Biochemist: A phenylalanine on the target, ringed by binder side chains, marks this site. The target is a bacterial CMP/dCMP-type deaminase domain-containing protein, and the design is an 85-residue minibinder.

Target sequence: MRLSWDDYFLKMAETACLRSTCLRAQFGAVLVRNHTIISTGYNGAAAGVRSCLERGECVRDRLHIPSGEHYEICHSVHAEANAIIRASFDLMDDATLYIYGLQQQKPRSGMPCFMCWRMIFNAGIGQVVFLDDEGQKKMVNVKVVDRGRILSYVAPEP

Starting binder: SAFAERVFENQLDGMYEYVAFLTDQNGLEYDDIENIDEIMEELKNDLYDKELDAVERAGGDENAFLQAFVEAFVDHFDKFEAIFQ

A model of the two together, with the target as the first chain:
């Protein structure tokens, strides 16, 4: 059976999430323009940082944020952030971001995290498509008015 | 609704990650920020108010809720910047 474009790219995001180094939840992201994948990403430890897979435990499960310990590094850089960082900036305008998530081998909502919405706005991405926790497709049109104050540089460097 | 509650919980977690990121970007630690617990409670309440408004405007349509809630993030991000300005 021939997949729709949305289902095709969501399945590509599912494949990307299988590279995740996070033990709690695995996310994959695919940026698409003109039916062409311009980048992919998955959540996981930043380059040079020991992953949850290497530690054998999820740090978020062990830490009761917010107090005392510092700079909270969730070991995972988010899948959508990685896809955005790796994409050519000129290609992201009006692109579609597809996100797929798994938790305990079951679908998990691919909705971008709060911090990543700022990056999505800054990138000029036009739409975000994901599945909710029940596997239903959701779409957000990201063409919002006057995001200039949010567009100041805040993204962490790779 | 259960959908809206799950969305709020996910975004609240991301809000804490964003504060931690901004704190580190400013060369501080979480506990160095004066009144941080009060500030975080205010930000959480603002996010909750925005979600309630989005739920009301959506009239039970989950896509309309998501659209309205995400659009409100623009204003919410402005409040974060005010903390560190």
């Amino acid at each position: 059976m021939r997949l729709s474009w949305d289902d095709y790219f969501l399945k590509m995001a599912e494949t990307a999430c299988l590279r995740s180094t996070c033990l709690r939840a695995q996310f994959g992201a695919v940026l698409v323009r003109n039916h062409t994948i311009i980048s992919t990403g998955y959540n996981g430890a930043a380059a040079g940082v020991r992953s949850c897979l290497e530690r054998g435990e999820c740090v978020r499960d062990r830490l009761h944020i917010p107090s005392g310990e510092h700079y909270e590094i969730c070991h995972s850089v988010h899948a959508e952030a990685n896809a955005i960082i790796r994409a050519s900036f000129d290609l992201m305008d009006d692109a579609t971001l597809y996100i797929y998530g798994l938790q305990q081998q079951k679908p998990r909502s691919g909705m971008p995290c709060f911090m990543c919405w700022r990056m999505i706005f800054n990138a000029g991405i036009g739409q975000v498509v994901f599945l909710d926790d029940e596997g239903q497709k959701k779409m957000v049109n990201v063409k919002v008015v006057d995001r200039g104050r949010i567009l100041s540089y805040v993204a962490p460097e790779p | 609704s259960a959908f809206a509650e799950r969305v709020f919980e996910n975004q609240l977690d991301g809000m804490y990650e964003y504060v931690a990121f901004l704190t580190d970007q400013n060369g501080l630690e979480y506990d160095d920020i004066e009144n941080i617990d009060e500030i975080m409670e205010e930000l959480k309440n603002d996010l909750y108010d925005k979600e309630l408004d989005a739920v009301e405007r959506a009239g039970g349509d989950e896509n309309a809720f998501l659209q309205a809630f995400v659009e409100a993030f623009v204003d919410h991000f402005d409040k974060f910047e005010a903390i560190f300005q």

How do they meet?

Structural biologist: Every structure and outcome here is computed, and none is a laboratory measurement. The binder's first and third helices flank that residue, target Phe114, and cover its hydrophobic neighbours Met111, Met115, Trp117 and Phe121. Charged target residues such as Arg118 and Lys138 border the patch.

Biochemist: Each step alters the best design so far, which we'll call the template. What does Leu66Ile/Asp78Asn do in the third helix?

Structural biologist: Predicted affinity rises, and this becomes the template. Leu66 rests against target Met111 and Lys138, whereas isoleucine, branching nearer the backbone, meets Phe130 and Lys138. Asp78 has no stable partner, but Asn78 lies against target Tyr153 and makes a backbone hydrogen bond with it. Either mutation could account for the gain.

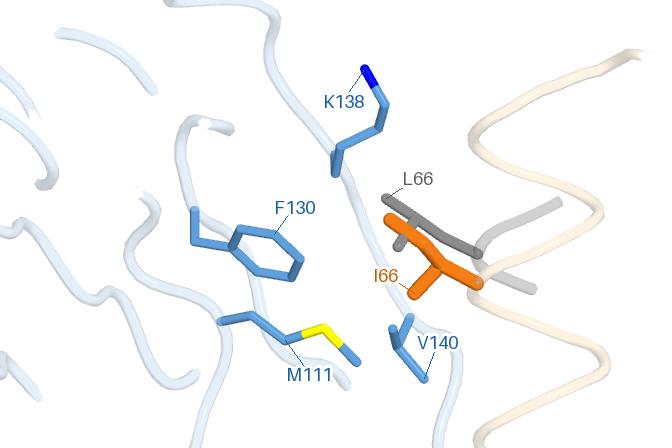
Leu66Ile, with the old side chain gray, the new one orange, and target Met111, Phe130, Lys138 and Val140 blue. Here and below, any dashes link polar atoms that lie close in one sampled model; the description keeps to bonds found in a majority of the models.

Biochemist: And Gln67Thr/Val74Leu, along the same helix?

Structural biologist: That is a poorer predicted binder, so the template stands. Gln67 hydrogen-bonds to the backbone of target Asn141, while the shorter threonine only grazes Val140 and Val145. Leu74 keeps valine's contact with target Phe121 but loses Arg149 and Ile150. The whole binder also shifts, making the cause hard to assign.

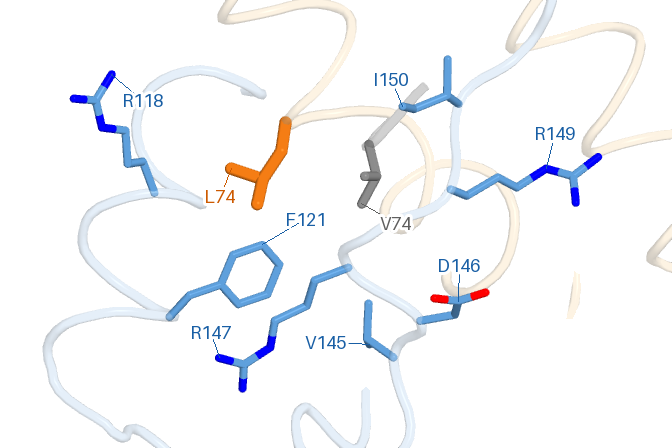
Val74Leu with target Phe121, Arg149, Ile150 and their neighbours.

Biochemist: What about Phe73Met/Glu81Trp?

Structural biologist: The modelled interface deteriorates sharply, and the binder can no longer be placed reliably. In the template, Phe73 sits among target Phe114, Trp117 and Phe121, and Glu81 forms a salt bridge with target Arg118. Giving up both an aromatic ring and a complementary charge may be too much.

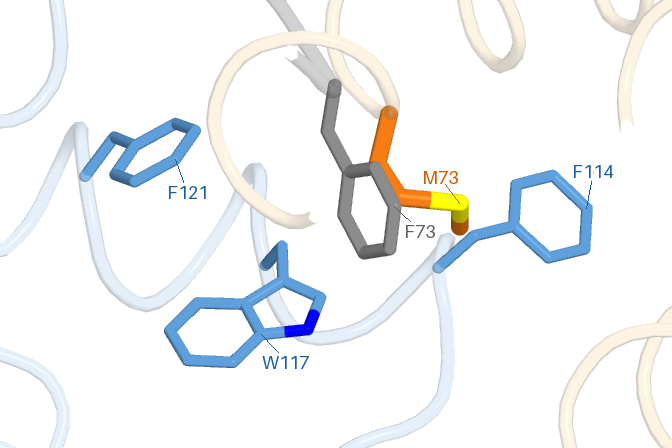
Phe73Met beside target Phe114, Trp117 and Phe121.

Biochemist: How does Phe80Val fare, near the end of that helix?

Structural biologist: The modelled interface improves, and Val80 is carried forward. Phe80 has no lasting contact in the template, and valine just brushes target Phe114. Elsewhere, binder Glu17 gains packing against target Met115, while binder Gln11 loses a hydrogen bond to target Trp117. The ring seems dispensable, though the contacts don't clearly explain the gain.

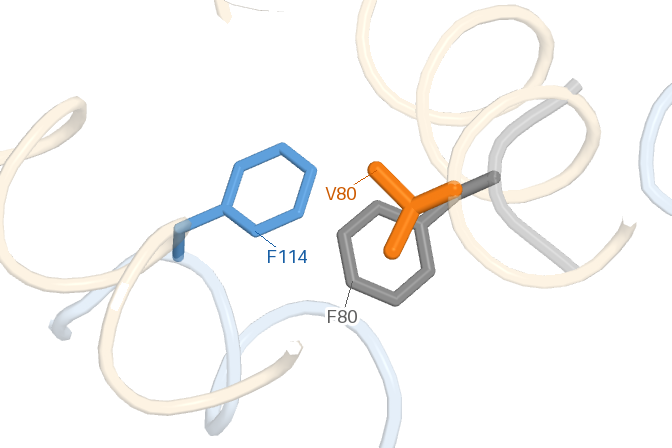
Phe80Val next to target Phe114.

Biochemist: What happens with Gln67Met/Glu81Arg?

Structural biologist: Predicted affinity falls steeply, with no dependable binding arrangement. Methionine cannot reproduce glutamine's side-chain hydrogen bond to the backbone of target Asn141, and arginine puts a positive charge where Glu81 pairs with target Arg118. Both are plausible causes.

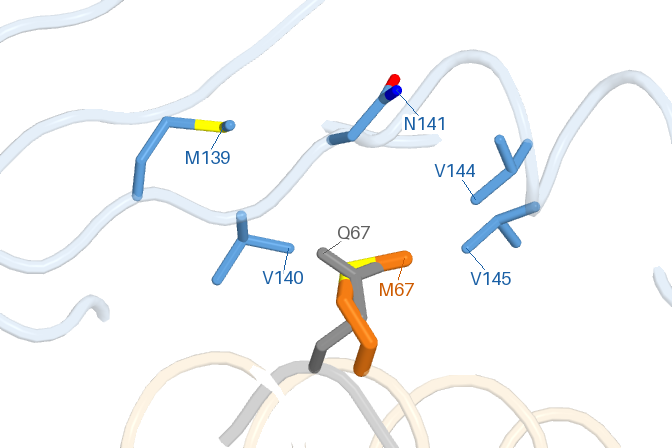
Gln67Met, overlaid on the template's pose, near target Val140 and Asn141.

Biochemist: And Asn63Met/Glu81Gln?

Structural biologist: The pair is predicted to be very harmful, again leaving the binder's position uncertain. Methionine removes the amide that bonds to the backbone of target Met139, and glutamine removes the charge facing target Arg118. Each step replacing Glu81 fares badly, which suggests its salt bridge matters, but each includes another mutation.

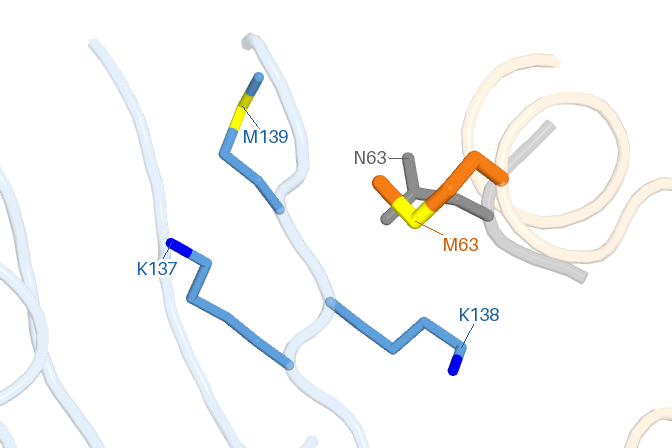
Asn63Met, overlaid on the template's pose, with target Lys137, Lys138 and Met139.

Biochemist: What does Phe73Leu do alone?

Structural biologist: It gives a much poorer predicted binder. Leucine still touches target Phe114 and Trp117, but in the first helix Val7 loses target Met111 and Glu17 loses target Met115. I infer that the broad, flat ring fills this aromatic patch and seats the binder in a way leucine cannot.

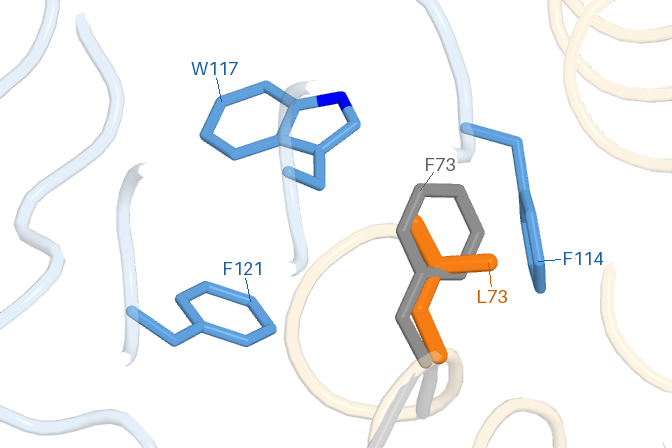
Phe73Leu among target Phe114, Trp117 and Phe121.

Biochemist: Back at position 78, what about Asn78Thr?

Structural biologist: It is predicted to be harmless but no advance, so Asn78 stays. Neither residue holds a steady target contact here. The earlier bond to target Tyr153 therefore looks like an unreliable feature.

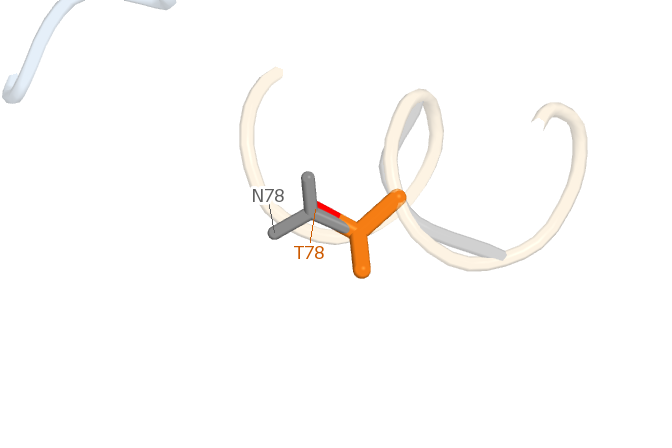
Asn78Thr, with the template overlaid on the new pose and no target residue near enough to draw.

Biochemist: Suppose the mutations are Glu62Lys/Phe73Leu?

Structural biologist: Predicted affinity falls a long way. Glu62 pairs with target Lys138 while lying near the like-charged Asp132; lysine pairs with target Glu134 instead. Leu73 retains its aromatic neighbours, but binder Asn63 loses its bond to target Met139. Phe73Leu is damaging alone, so we can only say that the charge reversal doesn't rescue it.

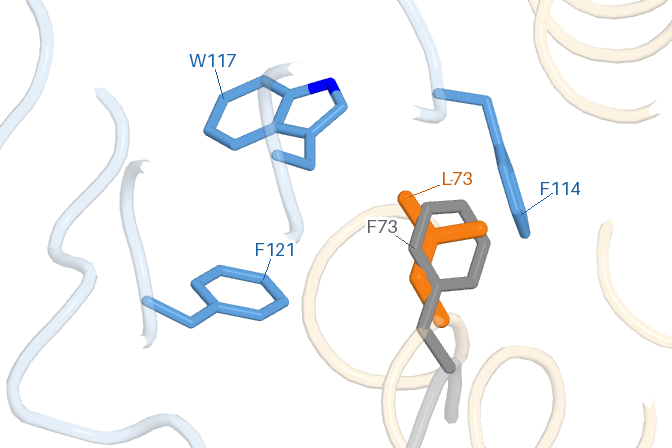
The Phe73Leu part of the pair, with target Phe114, Trp117 and Phe121.

Biochemist: Gln11Leu/Glu62His involves the first helix too. What follows?

Structural biologist: The modelled interface deteriorates badly. Gln11 hydrogen-bonds to the backbone of target Pro112 and Phe114, whereas leucine offers only nonpolar contact with Met111 and Phe114. His62 merely skims target Lys138, so the salt bridge goes too. Either polar loss could matter.

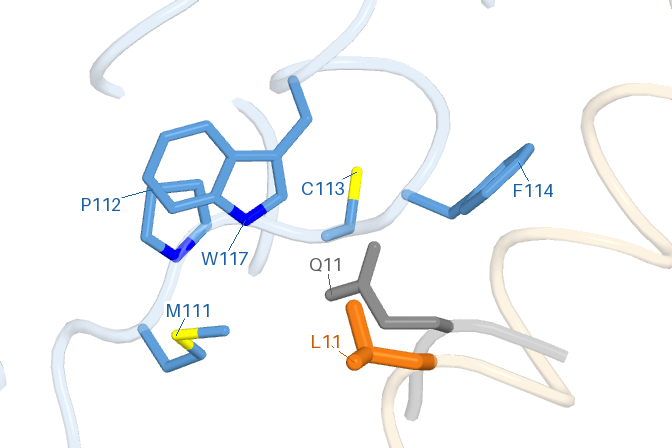
Gln11Leu beside target Met111, Pro112, Cys113 and Phe114.

Biochemist: And Gln11Trp by itself?

Structural biologist: That is predicted to be very harmful. Tryptophan lies against target Met111 and Trp117 without glutamine's backbone bonds, and binder Glu17 loses its hydrogen bond to target His78. Extra hydrophobic surface apparently cannot replace an amide that satisfies the target's backbone.

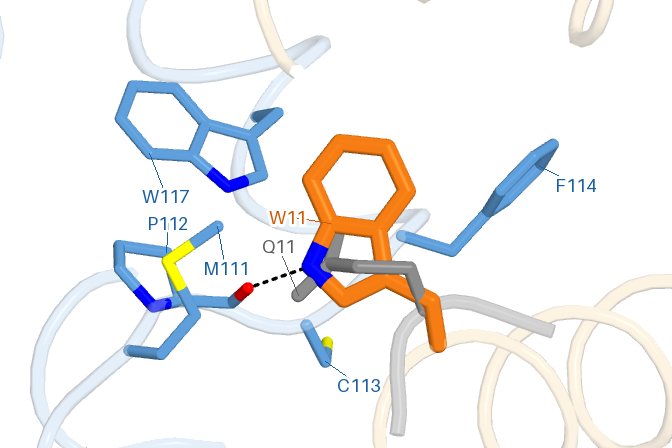
Gln11Trp with target Met111, Pro112, Phe114 and Trp117.

Biochemist: Where does Tyr16Gln/Ile66Met land?

Structural biologist: It is a far poorer predicted binder. Tyr16, in the first helix, leans on target Gly68 and Tyr71, and glutamine finds no consistent partner. Met66 keeps target Met111 but trades Phe130 and Lys138 for Val140. Packing may suffer at either site.

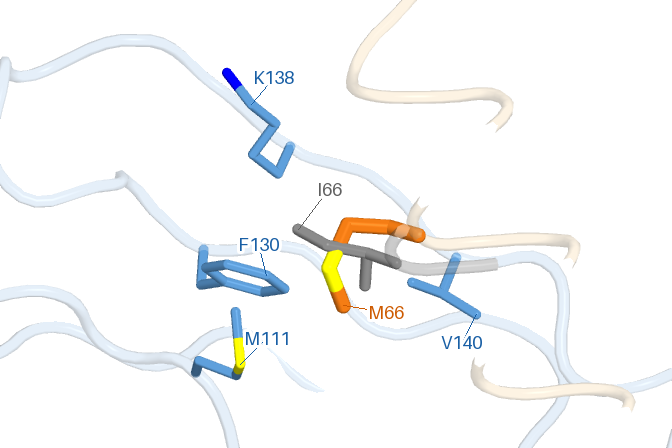
Ile66Met amid target Met111, Phe130, Lys138 and Val140.

Biochemist: What about Val70Tyr, midway along the third helix?

Structural biologist: Predicted affinity falls drastically, and no convincing placement emerges. Val70 nestles against target Trp117, Phe121 and Val140. That space probably suits a compact hydrophobic group and has no room for tyrosine's ring and hydroxyl.

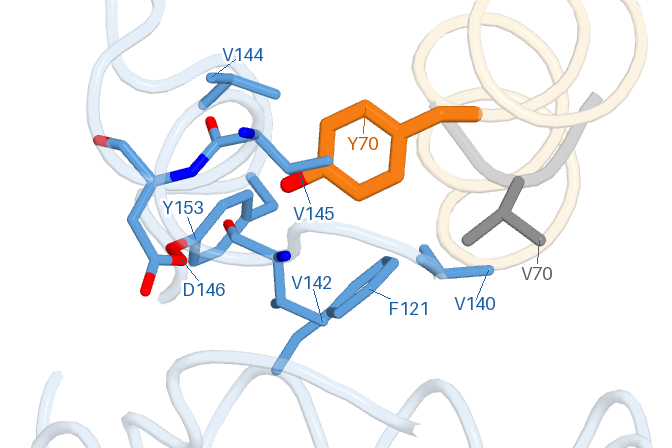
Val70Tyr, overlaid on the template's pose, near target Phe121, Val140 and Val145.

Biochemist: How does Glu17His/Glu62Gly compare?

Structural biologist: The modelled interface deteriorates greatly. Glu17 hydrogen-bonds to target His78 and lies along Tyr71 and Met115; histidine meets target Ile73 and Cys74 instead. Gly62 gives up the salt bridge to target Lys138 and may also loosen its own helix. This step can't separate those effects.

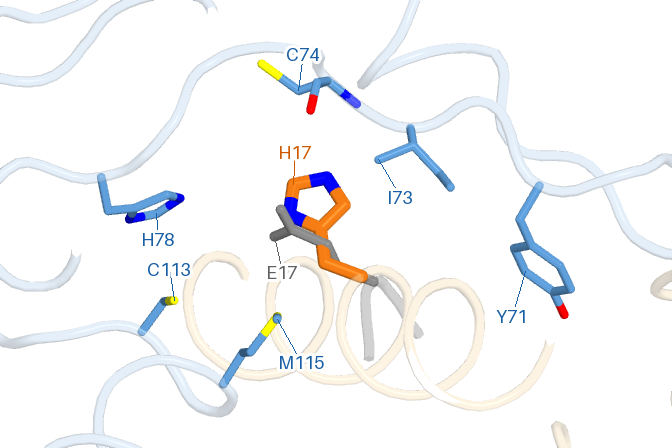
Glu17His with target Tyr71, Ile73, Cys74, His78 and Met115.

Biochemist: And Gln11Met/Gln67Val?

Structural biologist: Together they are predicted to be highly harmful. Met11 preserves the packing against target Met111 and Cys113 but not the backbone hydrogen bonds. Val67 loses hold of target Val140 and Asn141, and binder Asn63 no longer bonds to target Met139. The likely cost is the loss of backbone anchoring for both helices.

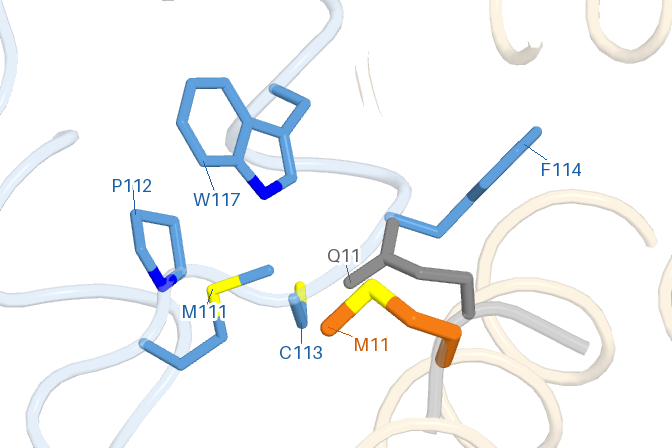
Gln11Met alongside target Met111, Pro112, Cys113 and Phe114.

Biochemist: What comes of Asn10Asp/Phe77Ile?

Structural biologist: Predicted affinity is about level, and the template is retained. Asn10 only grazes target Arg108 and Met111, while aspartate forms a salt bridge with Arg108. Ile77 keeps target Phe114, Arg118 and Phe121, exchanging Trp117 for Ile150. Both mutations may be neutral, or a gain may offset a loss.

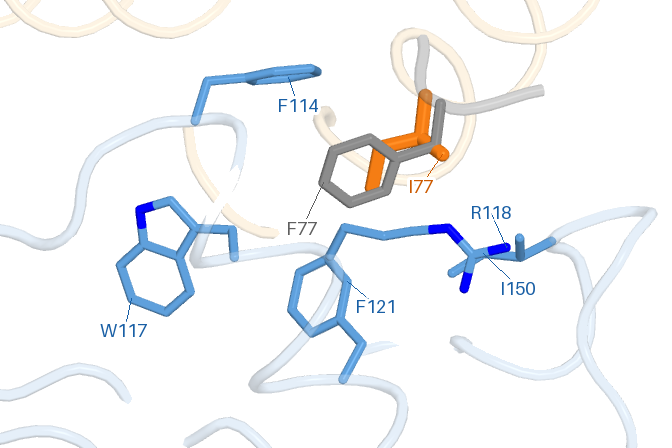
Phe77Ile among target Phe114, Trp117, Arg118, Phe121 and Ile150.

Biochemist: And next door, His76Leu?

Structural biologist: It is predicted to be harmless, without a gain, so His76 remains. Either side chain rests on target Phe114, suggesting that this contact doesn't require a ring. Binder Tyr18 picks up target Arg118, while binder Phe3 lets go of target Asp132 and Lys138.

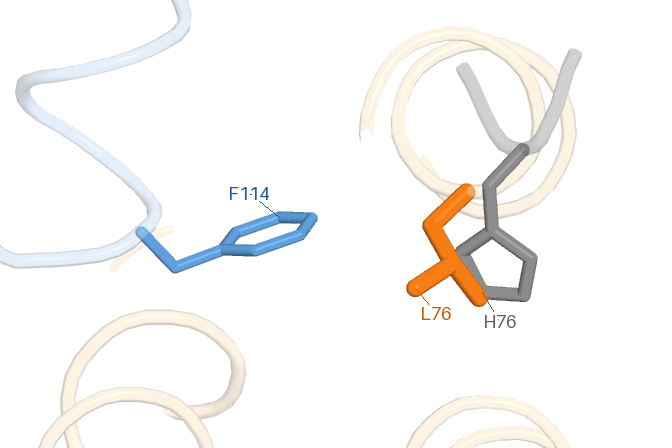
His76Leu beside target Phe114.

Biochemist: What does Phe73Met/Val74Ala do?

Structural biologist: It makes a much poorer predicted binder. Met73 still reaches target Phe114 and Trp117, but Ala74 scarcely meets target Phe121, where valine sits snugly. Binder Glu17 also loses its bond to target His78. Thinner packing over the aromatic patch is a reasonable explanation, though neither mutation is isolated.

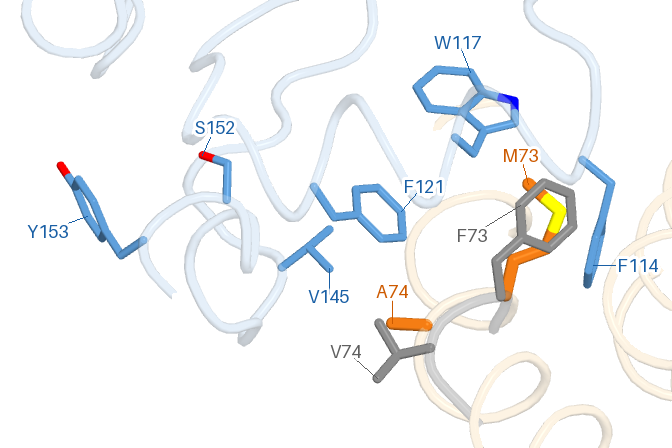
Phe73Met/Val74Ala with target Phe114, Trp117, Phe121 and Val145.

Biochemist: Which design comes out best overall?

Structural biologist: The template carrying Leu66Ile/Asp78Asn/Phe80Val. It is a far better predicted binder than the start, and its interface is modelled with confidence.

Its sequence is: SAFAERVFENQLDGMYEYVAFLTDQNGLEYDDIENIDEIMEELKNDLYDKELDAVERAGGDENAFIQAFVEAFVDHFNKVEAIFQ

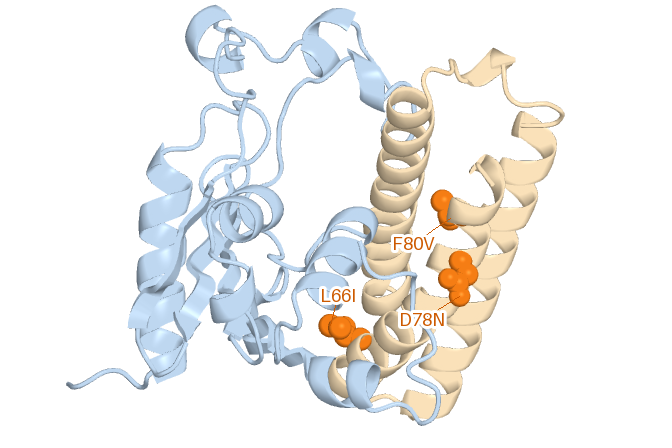
The final complex, with the target pale blue, the binder pale orange, and the side chains from Leu66Ile/Asp78Asn/Phe80Val as orange spheres.

Biochemist: So what does this target want from a binder?

Structural biologist: The predictions favor a closely fitted hydrophobic core held by polar anchors. Single mutations give the clearest evidence: keep an aromatic ring at binder position 73 against target Phe114 and Trp117, a compact valine at binder position 70, and binder Gln11 bonding to the backbone of target Pro112 and Phe114.

Paired mutations give more tentative support to the binder's branched Ile66 and Val74, its aromatic Tyr16, and its Asn63 and Gln67 amides along the target backbone. The same goes for binder Glu17, Glu62 and Glu81, which face target His78, Lys138 and Arg118 respectively. Binder positions 76 and 78, and perhaps 10 and 77, allow some freedom, and valine is favored over phenylalanine at 80.

The predictions argue against crowding position 70, making position 73 aliphatic, removing the paired acids, or trading backbone-binding amides for hydrophobic side chains, even ones that still touch the target.